User: The target is a PH domain-containing protein from Archelosauria.

Target sequence: MDEVVVKQGLLYLQQQQTFGKKWRKFWAVLYRESACSCAHLELFEGSGPPTSEKPKKAESGKKLIKLSNCVHVAEANGDTSSPKETVPFILETTDKRYLLAAESTEVANWVLTLCDLAFAVRVAACSWWWWGVM

Starting nanobody, numbered sequentially along the chain: QVQLQESGGGLVQAGGSLRLSCAASGNPEDLYVMGWYRQAPGKEREFVAAITSRGNTLYADSVKGRFTISRDNAKNTVYLQMNSLKPEDTAVYYCASFSRPYWGQGTQVTVSS

Co-folded model of the target and the binder:
Amino acid sequence: MDEVVVKQGLLYLQQQQTFGKKWRKFWAVLYRESACSCAHLELFEGSGPPTSEKPKKAESGKKLIKLSNCVHVAEANGDTSSPKETVPFILETTDKRYLLAAESTEVANWVLTLCDLAFAVRVAACSWWWWGVM
Amino acid sequence: QVQLQESGGGLVQAGGSLRLSCAASGNPEDLYVMGWYRQAPGKEREFVAAITSRGNTLYADSVKGRFTISRDNAKNTVYLQMNSLKPEDTAVYYCASFSRPYWGQGTQVTVSS
């Protein structure tokens, strides 16, 4: 039983704070479908992969986005500001709309890989199967 | 809501070239990432190339260096220039919106050995 990482790296997520909105760094790990889980994106707060404290990071402080719930990847509004040398994009799920940003050289790869996992035949097939029922 | 119309497919000898076109219409938000899949008989659909409305590109390793994707935003048209074609490039090529899953009807590309 092994989860398959297809991409990882830095993403920024805009979050509502008490006094406005802030871009925060997350280390993103994108998994394709496996025997133990459907395709999903994990976001770990911080600028790099979990360190020697990996069990704590992996079990707490992460955000999980199921790609079976993804309905749209969209260009952000042209007036949307984002961190220097990044390009903002929207990942919309049935539950929530995430405003993300990736480095300009990486944005196409992130967006394409997310779309592929969310909308390709293999990802759609995963949406029809109950994980762990064997 | 999104409409995609491919053209430019055909029969070509190995080593030859073809240029595919995809005329697109629809909400600009749904056309942010456009590109091409292909599917050969009995095989899974395969990503070929993608381009954002801002010009960022991505290619499958199997076509990198041989294929070039480009985009004319004023015409909402995406192009795939295919050079140095090989028999393994034989497939139906689908224009796609990757932002929201729309596909065109496909255009057949056949590369003879």

All binding outcomes here are predictions drawn from computed structures of the complex, and nothing is measured.

In the first step, are the binder mutations Y32→F, A50→H and R100→T a downgrade from the starting design?

Expert: Yes, a predicted downgrade. In the starting design, the parent for now, Y32 rests against the target's A74, E75 and V111, A50 touches its L112, and R100 hydrogen-bonds to its H72. The variant cannot be placed reliably on the target, and no single mutation can be blamed.

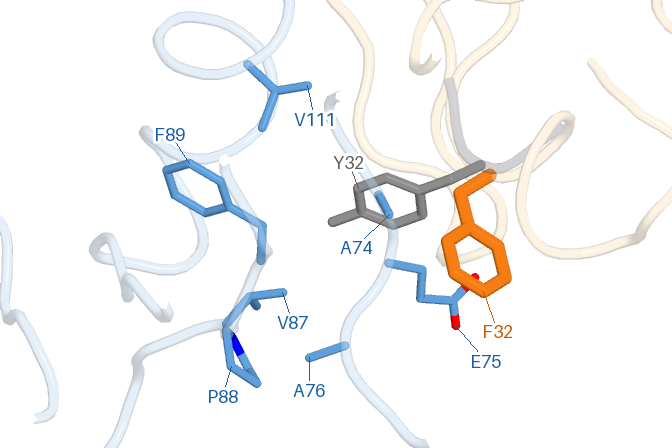
Y32→F is laid onto the parent's pose near target A74, E75 and V111, with the old side chain gray, the new one orange and target residues blue. These views use one predicted model apiece and draw its polar contacts as dashes; only those that persist from model to model count as bonds in the text.

User: What does L58→S, in CDR2, do to predicted affinity?

Expert: It lowers predicted affinity. L58 lies against L112 on a target helix, and with serine the model finds no dependable pose. A small polar side chain probably cannot cover that exposed leucine.

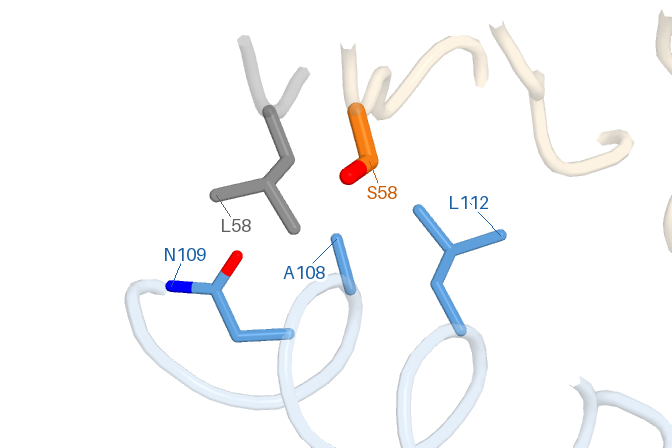
L58→S is shown beside target A108, N109 and L112.

User: Is the variant with Y32→F alone, in CDR1, predicted to bind less well than the parent?

Expert: No, better binding is expected, and this becomes the parent. The ring keeps its contacts with target A74, E75 and V111 and adds V73 and F89. Shedding the hydroxyl seems to let it settle into a mostly nonpolar patch between strand and helix. The first step's loss therefore likely comes from A50→H, R100→T or the combination.

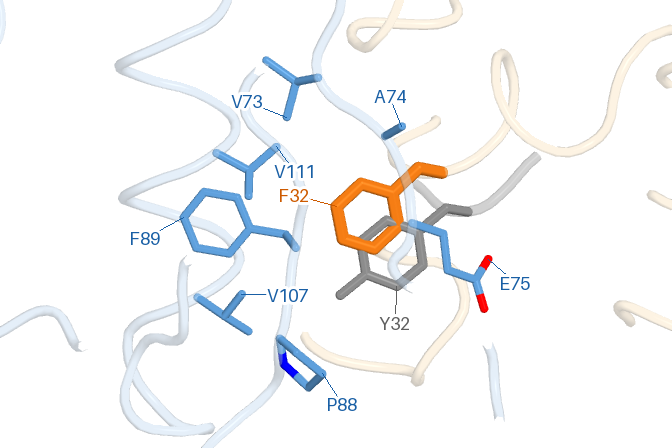
Y32→F is shown among target V73, A74, E75, F89 and V111.

User: Does R100→Y, in CDR3, raise, lower or preserve modelled binding?

Expert: It lowers predicted binding. R100 lies along target H72 and hydrogen-bonds both to it and to the backbone of V71. The tyrosine variant's placement is uncertain, perhaps because a rigid ring cannot reproduce arginine's flexible reach and hydrogen bonding.

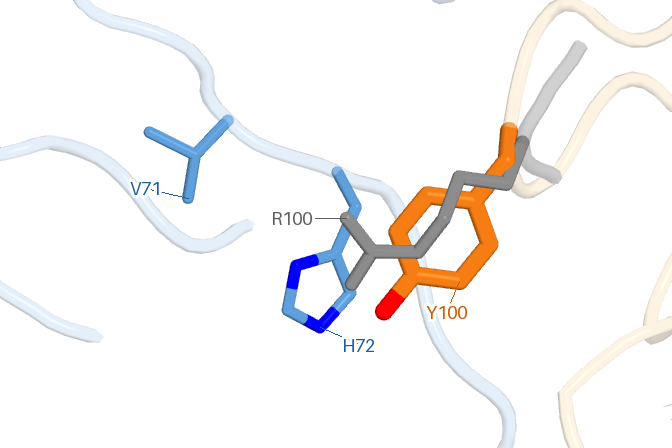
R100→Y is shown next to target V71 and H72.

User: Should L58→N with Y102→V count as a downgrade?

Expert: Yes, the prediction is a downgrade, so the parent stays. There L58 covers target L112, while Y102 in CDR3 only grazes target M134. The variant gives no trustworthy pose. A polar residue at 58 is the likelier cause, given the serine result, though Y102→V may contribute.

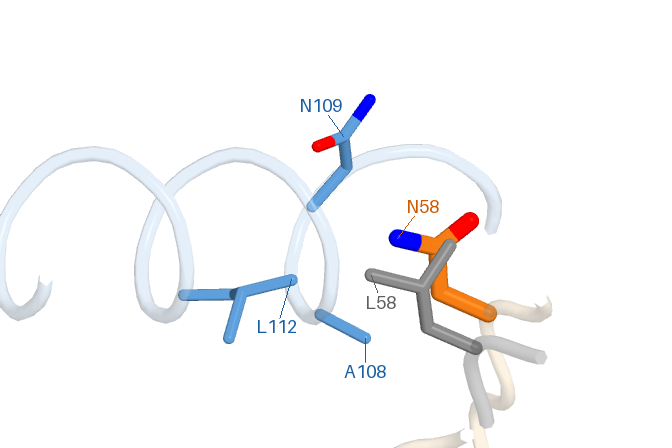
L58→N is shown near target A108, N109 and L112.

User: How do E29→D, F32→Y and F98→W affect computed affinity?

Expert: Predicted affinity falls sharply. In the parent, E29 in CDR1 touches target H72 and bonds to it through its backbone, F32 fills the nonpolar patch, and F98 in CDR3 meets target L112 and C115. The variant has no convincing fit to inspect. Restoring the hydroxyl undoes an earlier gain, and tryptophan may crowd the helix, but the effects cannot be separated.

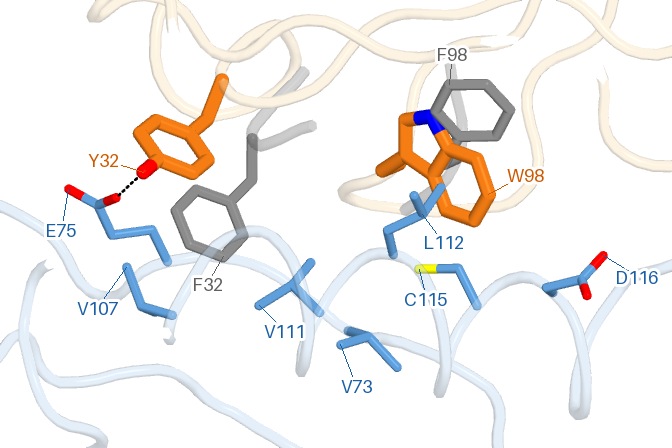
F32→Y and F98→W are shown with target V73, E75, V111, L112 and C115.

User: Is weaker binding predicted with F32→W, A50→G and F98→L?

Expert: No, stronger binding is predicted, and all three carry forward. W32 touches the same target residues as F32. G50 in CDR2 brushes target L112, whereas the parent's A50 has no steady contact, and L98 keeps C115 but leaves L112.

Binder framework residues Y37 and W103 now reach target D116 and A120, respectively, while R54 loses target V87 and S99 loses its side-chain bond to target V73. Smaller residues at 50 and 98 may let the framework approach the helix, though no mutation can claim the credit alone.

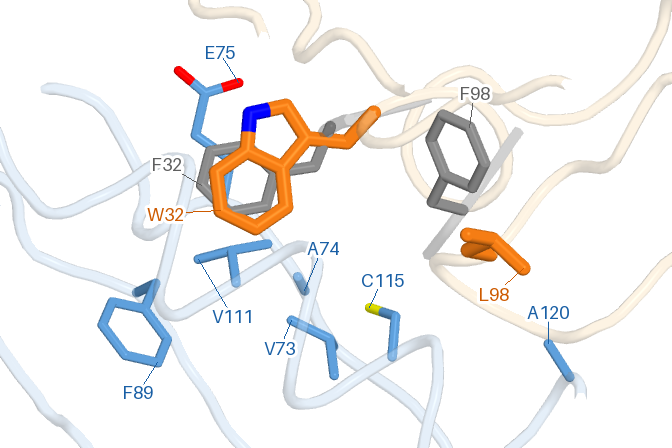
F32→W and F98→L are shown with target V73, A74, F89, V111 and C115.

User: Is predicted binding raised, lowered or preserved by V33→N, I51→L and S99→V?

Expert: Lowered, by prediction. V33 in CDR1 sits against target L112 and C115, whereas asparagine only skims the surface. Position 51 barely reaches L112 either way. In CDR3, V99 touches target A74 but lacks the backbone-to-backbone hydrogen bond that S99 makes with V73.

Binder T52 gains target L112, but E29 loses its bond to H72 and W32 slips off V73 and F89. The changes at 33 and 99 are both plausible causes.

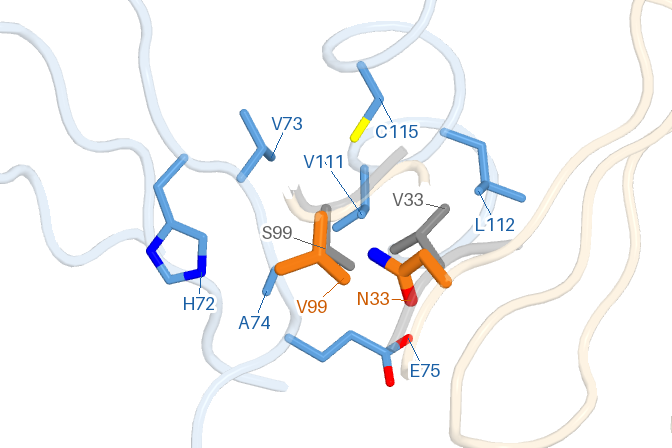
V33→N and S99→V are shown near target V73, A74, L112 and C115.

User: Is the variant with S53→G and P101→G a downgrade?

Expert: No, it is a predicted upgrade and the new parent, although both positions give up contact. CDR2 loses the hydrogen bond from S53 to target E75, and in CDR3 glycine hardly reaches target F119, where proline rests. Elsewhere, framework R45 bonds to the backbone of target A120, and S99 regains its side-chain bond to the V73 backbone. Added flexibility may help the loops settle, but the contacts explain this only partly.

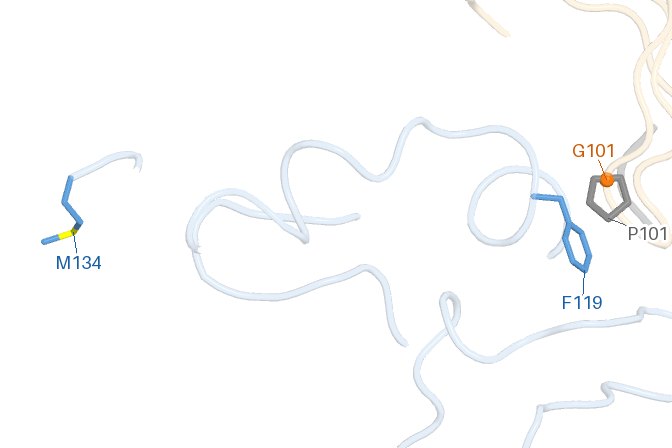
P101→G is shown near target F119 and M134.

User: What does S99→I do to modelled affinity?

Expert: It greatly reduces predicted affinity. S99 holds the backbone of target V73 through both its own backbone and its hydroxyl, and the isoleucine variant finds no settled position. A branched nonpolar side chain probably obstructs the close approach to this strand, which also fits the valine result.

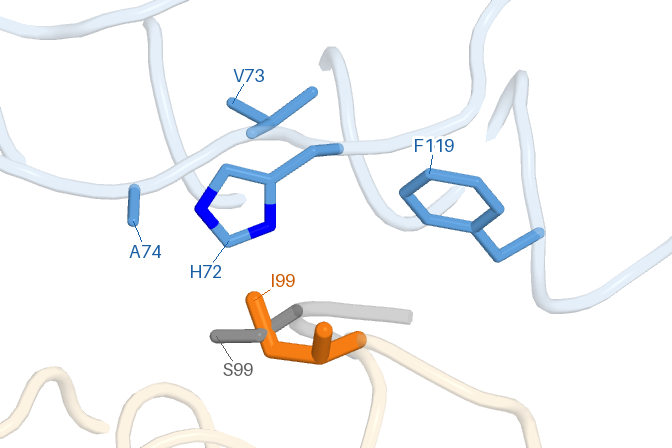
S99→I is shown beside target H72, V73, A74 and F119.

User: Would D30→W, L98→I and S99→L be expected to weaken binding?

Expert: Yes, much weaker binding is expected. In the parent, D30 in CDR1 hydrogen-bonds to target H72, L98 touches C115 and S99 pairs with V73. No reliable complex emerges for the variant. Another bulky residue at 99 could be enough, so this says little about the other two mutations.

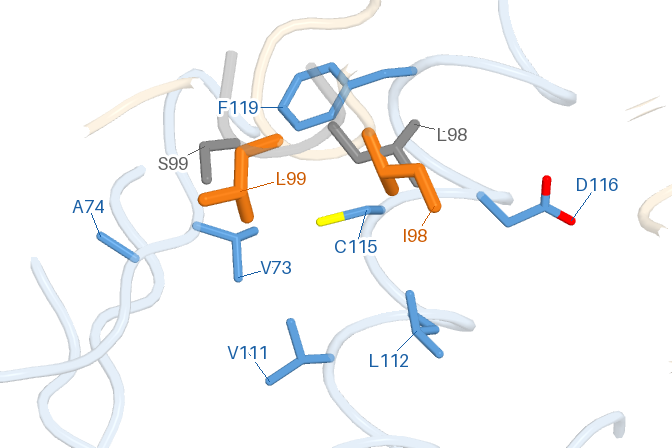
S99→L and L98→I are shown with target V73, A74, C115 and F119.

User: Does P28→S, in CDR1, strengthen, weaken or preserve computed binding?

Expert: It roughly preserves predicted binding, and the parent is kept. Neither residue makes steady contact with the target. The bonds from binder D30 to target H72 and from binder R45 to target A120 disappear, which suggests that neither is essential.

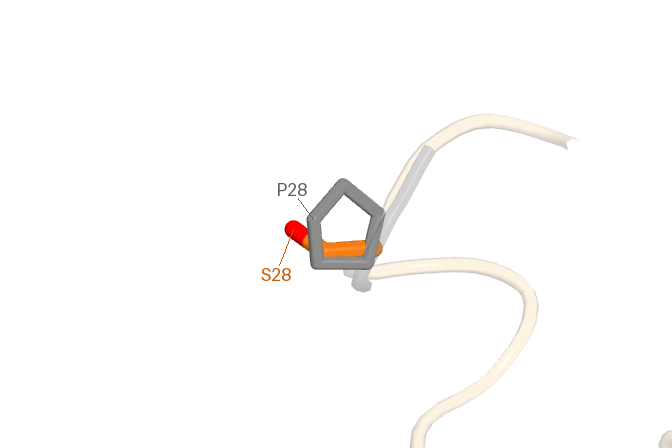
P28→S is shown with no target residue close enough to draw.

User: Should D30→Y be considered a downgrade?

Expert: Yes, a large predicted downgrade. Tyrosine gives up the bond to target H72 and finds no lasting contact of its own. Binder T52 and R54 gain hydrogen bonds to target E75, but W32 pulls away from V73, F89 and V111. Since losing the H72 bond costs little in the previous step, the harm more likely comes from a bulky ring shifting the binder and unseating W32.

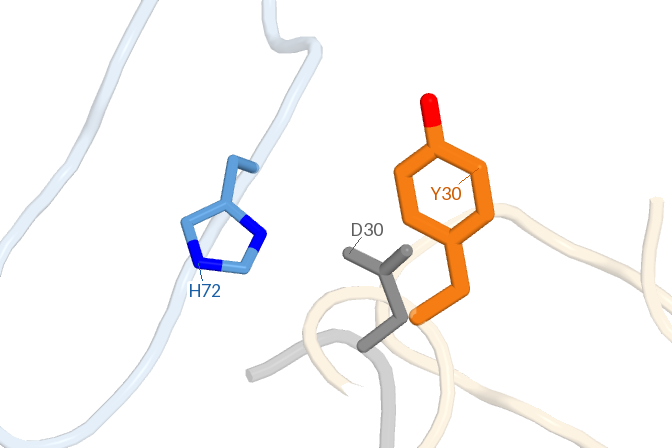
D30→Y is shown next to target H72.

User: What do T57→A and L58→F, both in CDR2, do to predicted affinity?

Expert: They lower predicted affinity. Alanine loses the faint touch of T57 on target L112, while F58 meets N109 and L112 just as leucine does. The contacts do not really explain the loss, and either mutation could be responsible.

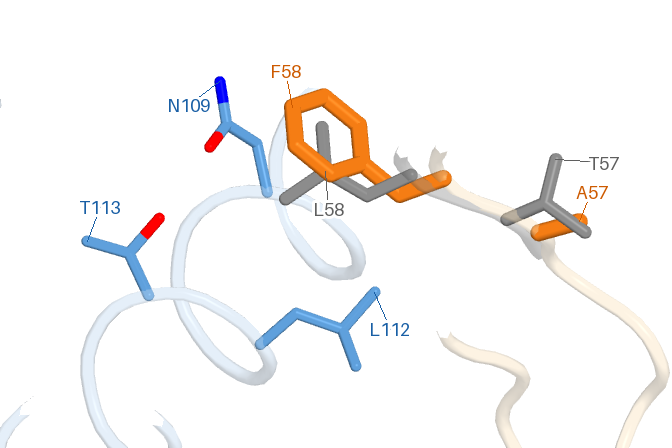
T57→A and L58→F are shown with target N109, L112 and T113.

User: Is the variant with T52→I, in CDR2, expected to bind less well than the parent?

Expert: No, far better binding is predicted, and the mutation is kept. Threonine has no steady target contact, whereas isoleucine nestles against V107 and V111 on the helix. Burying these valines under a larger nonpolar side chain likely drives the gain.

Binder R54 also returns to target V87, and R100 bonds to the V71 backbone again. E29 and W32 lose their packing against target H72 and V73, respectively, and R45 loses its bond to A120.

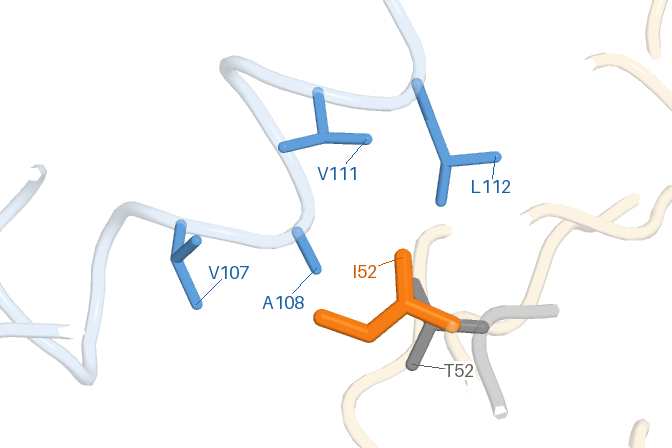
T52→I is shown against target V107, A108, V111 and L112.

User: Which design comes out best overall?

Expert: The one just made, which differs from the start by Y32→W, A50→G, T52→I, S53→G, F98→L and P101→G. It is predicted to bind far better than the starting design, and its interface is modelled with confidence.

Final sequence: QVQLQESGGGLVQAGGSLRLSCAASGNPEDLWVMGWYRQAPGKEREFVAGIIGRGNTLYADSVKGRFTISRDNAKNTVYLQMNSLKPEDTAVYYCASLSRGYWGQGTQVTVSS

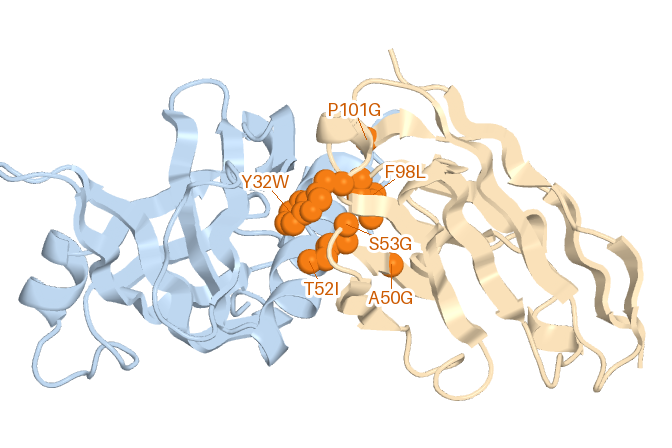
The whole final complex is shown with the target pale blue, the binder pale orange and the side chains that differ from the start as orange spheres.

User: What does this target want from a binder?

Expert: The predictions favor nonpolar cover for the target's helix. Binder I52 meets V107 and V111, V33 meets V111, L112 and C115, L58 meets L112, and L98 meets C115. An aromatic ring without a hydroxyl at binder position 32 suits the neighboring patch at target A74, F89 and V111. Framework Y37 and W103 extend the interface to target D116 and A120.

Along the target strand from V71 to V73, the predictions favor hydrogen-bonding partners: a small serine at binder position 99, arginine at 100, and E29 and D30 beside target H72. Glycines at 50, 53 and 101 are compatible with better predicted binding, though none is tested alone.

The predictions disfavor small polar residues at 58, bulky nonpolar ones at 99, aromatic rings at 30 and tyrosine at 100. Asparagine at 33, histidine at 50 and tryptophan at 98 are also suspect, but appear only alongside other mutations.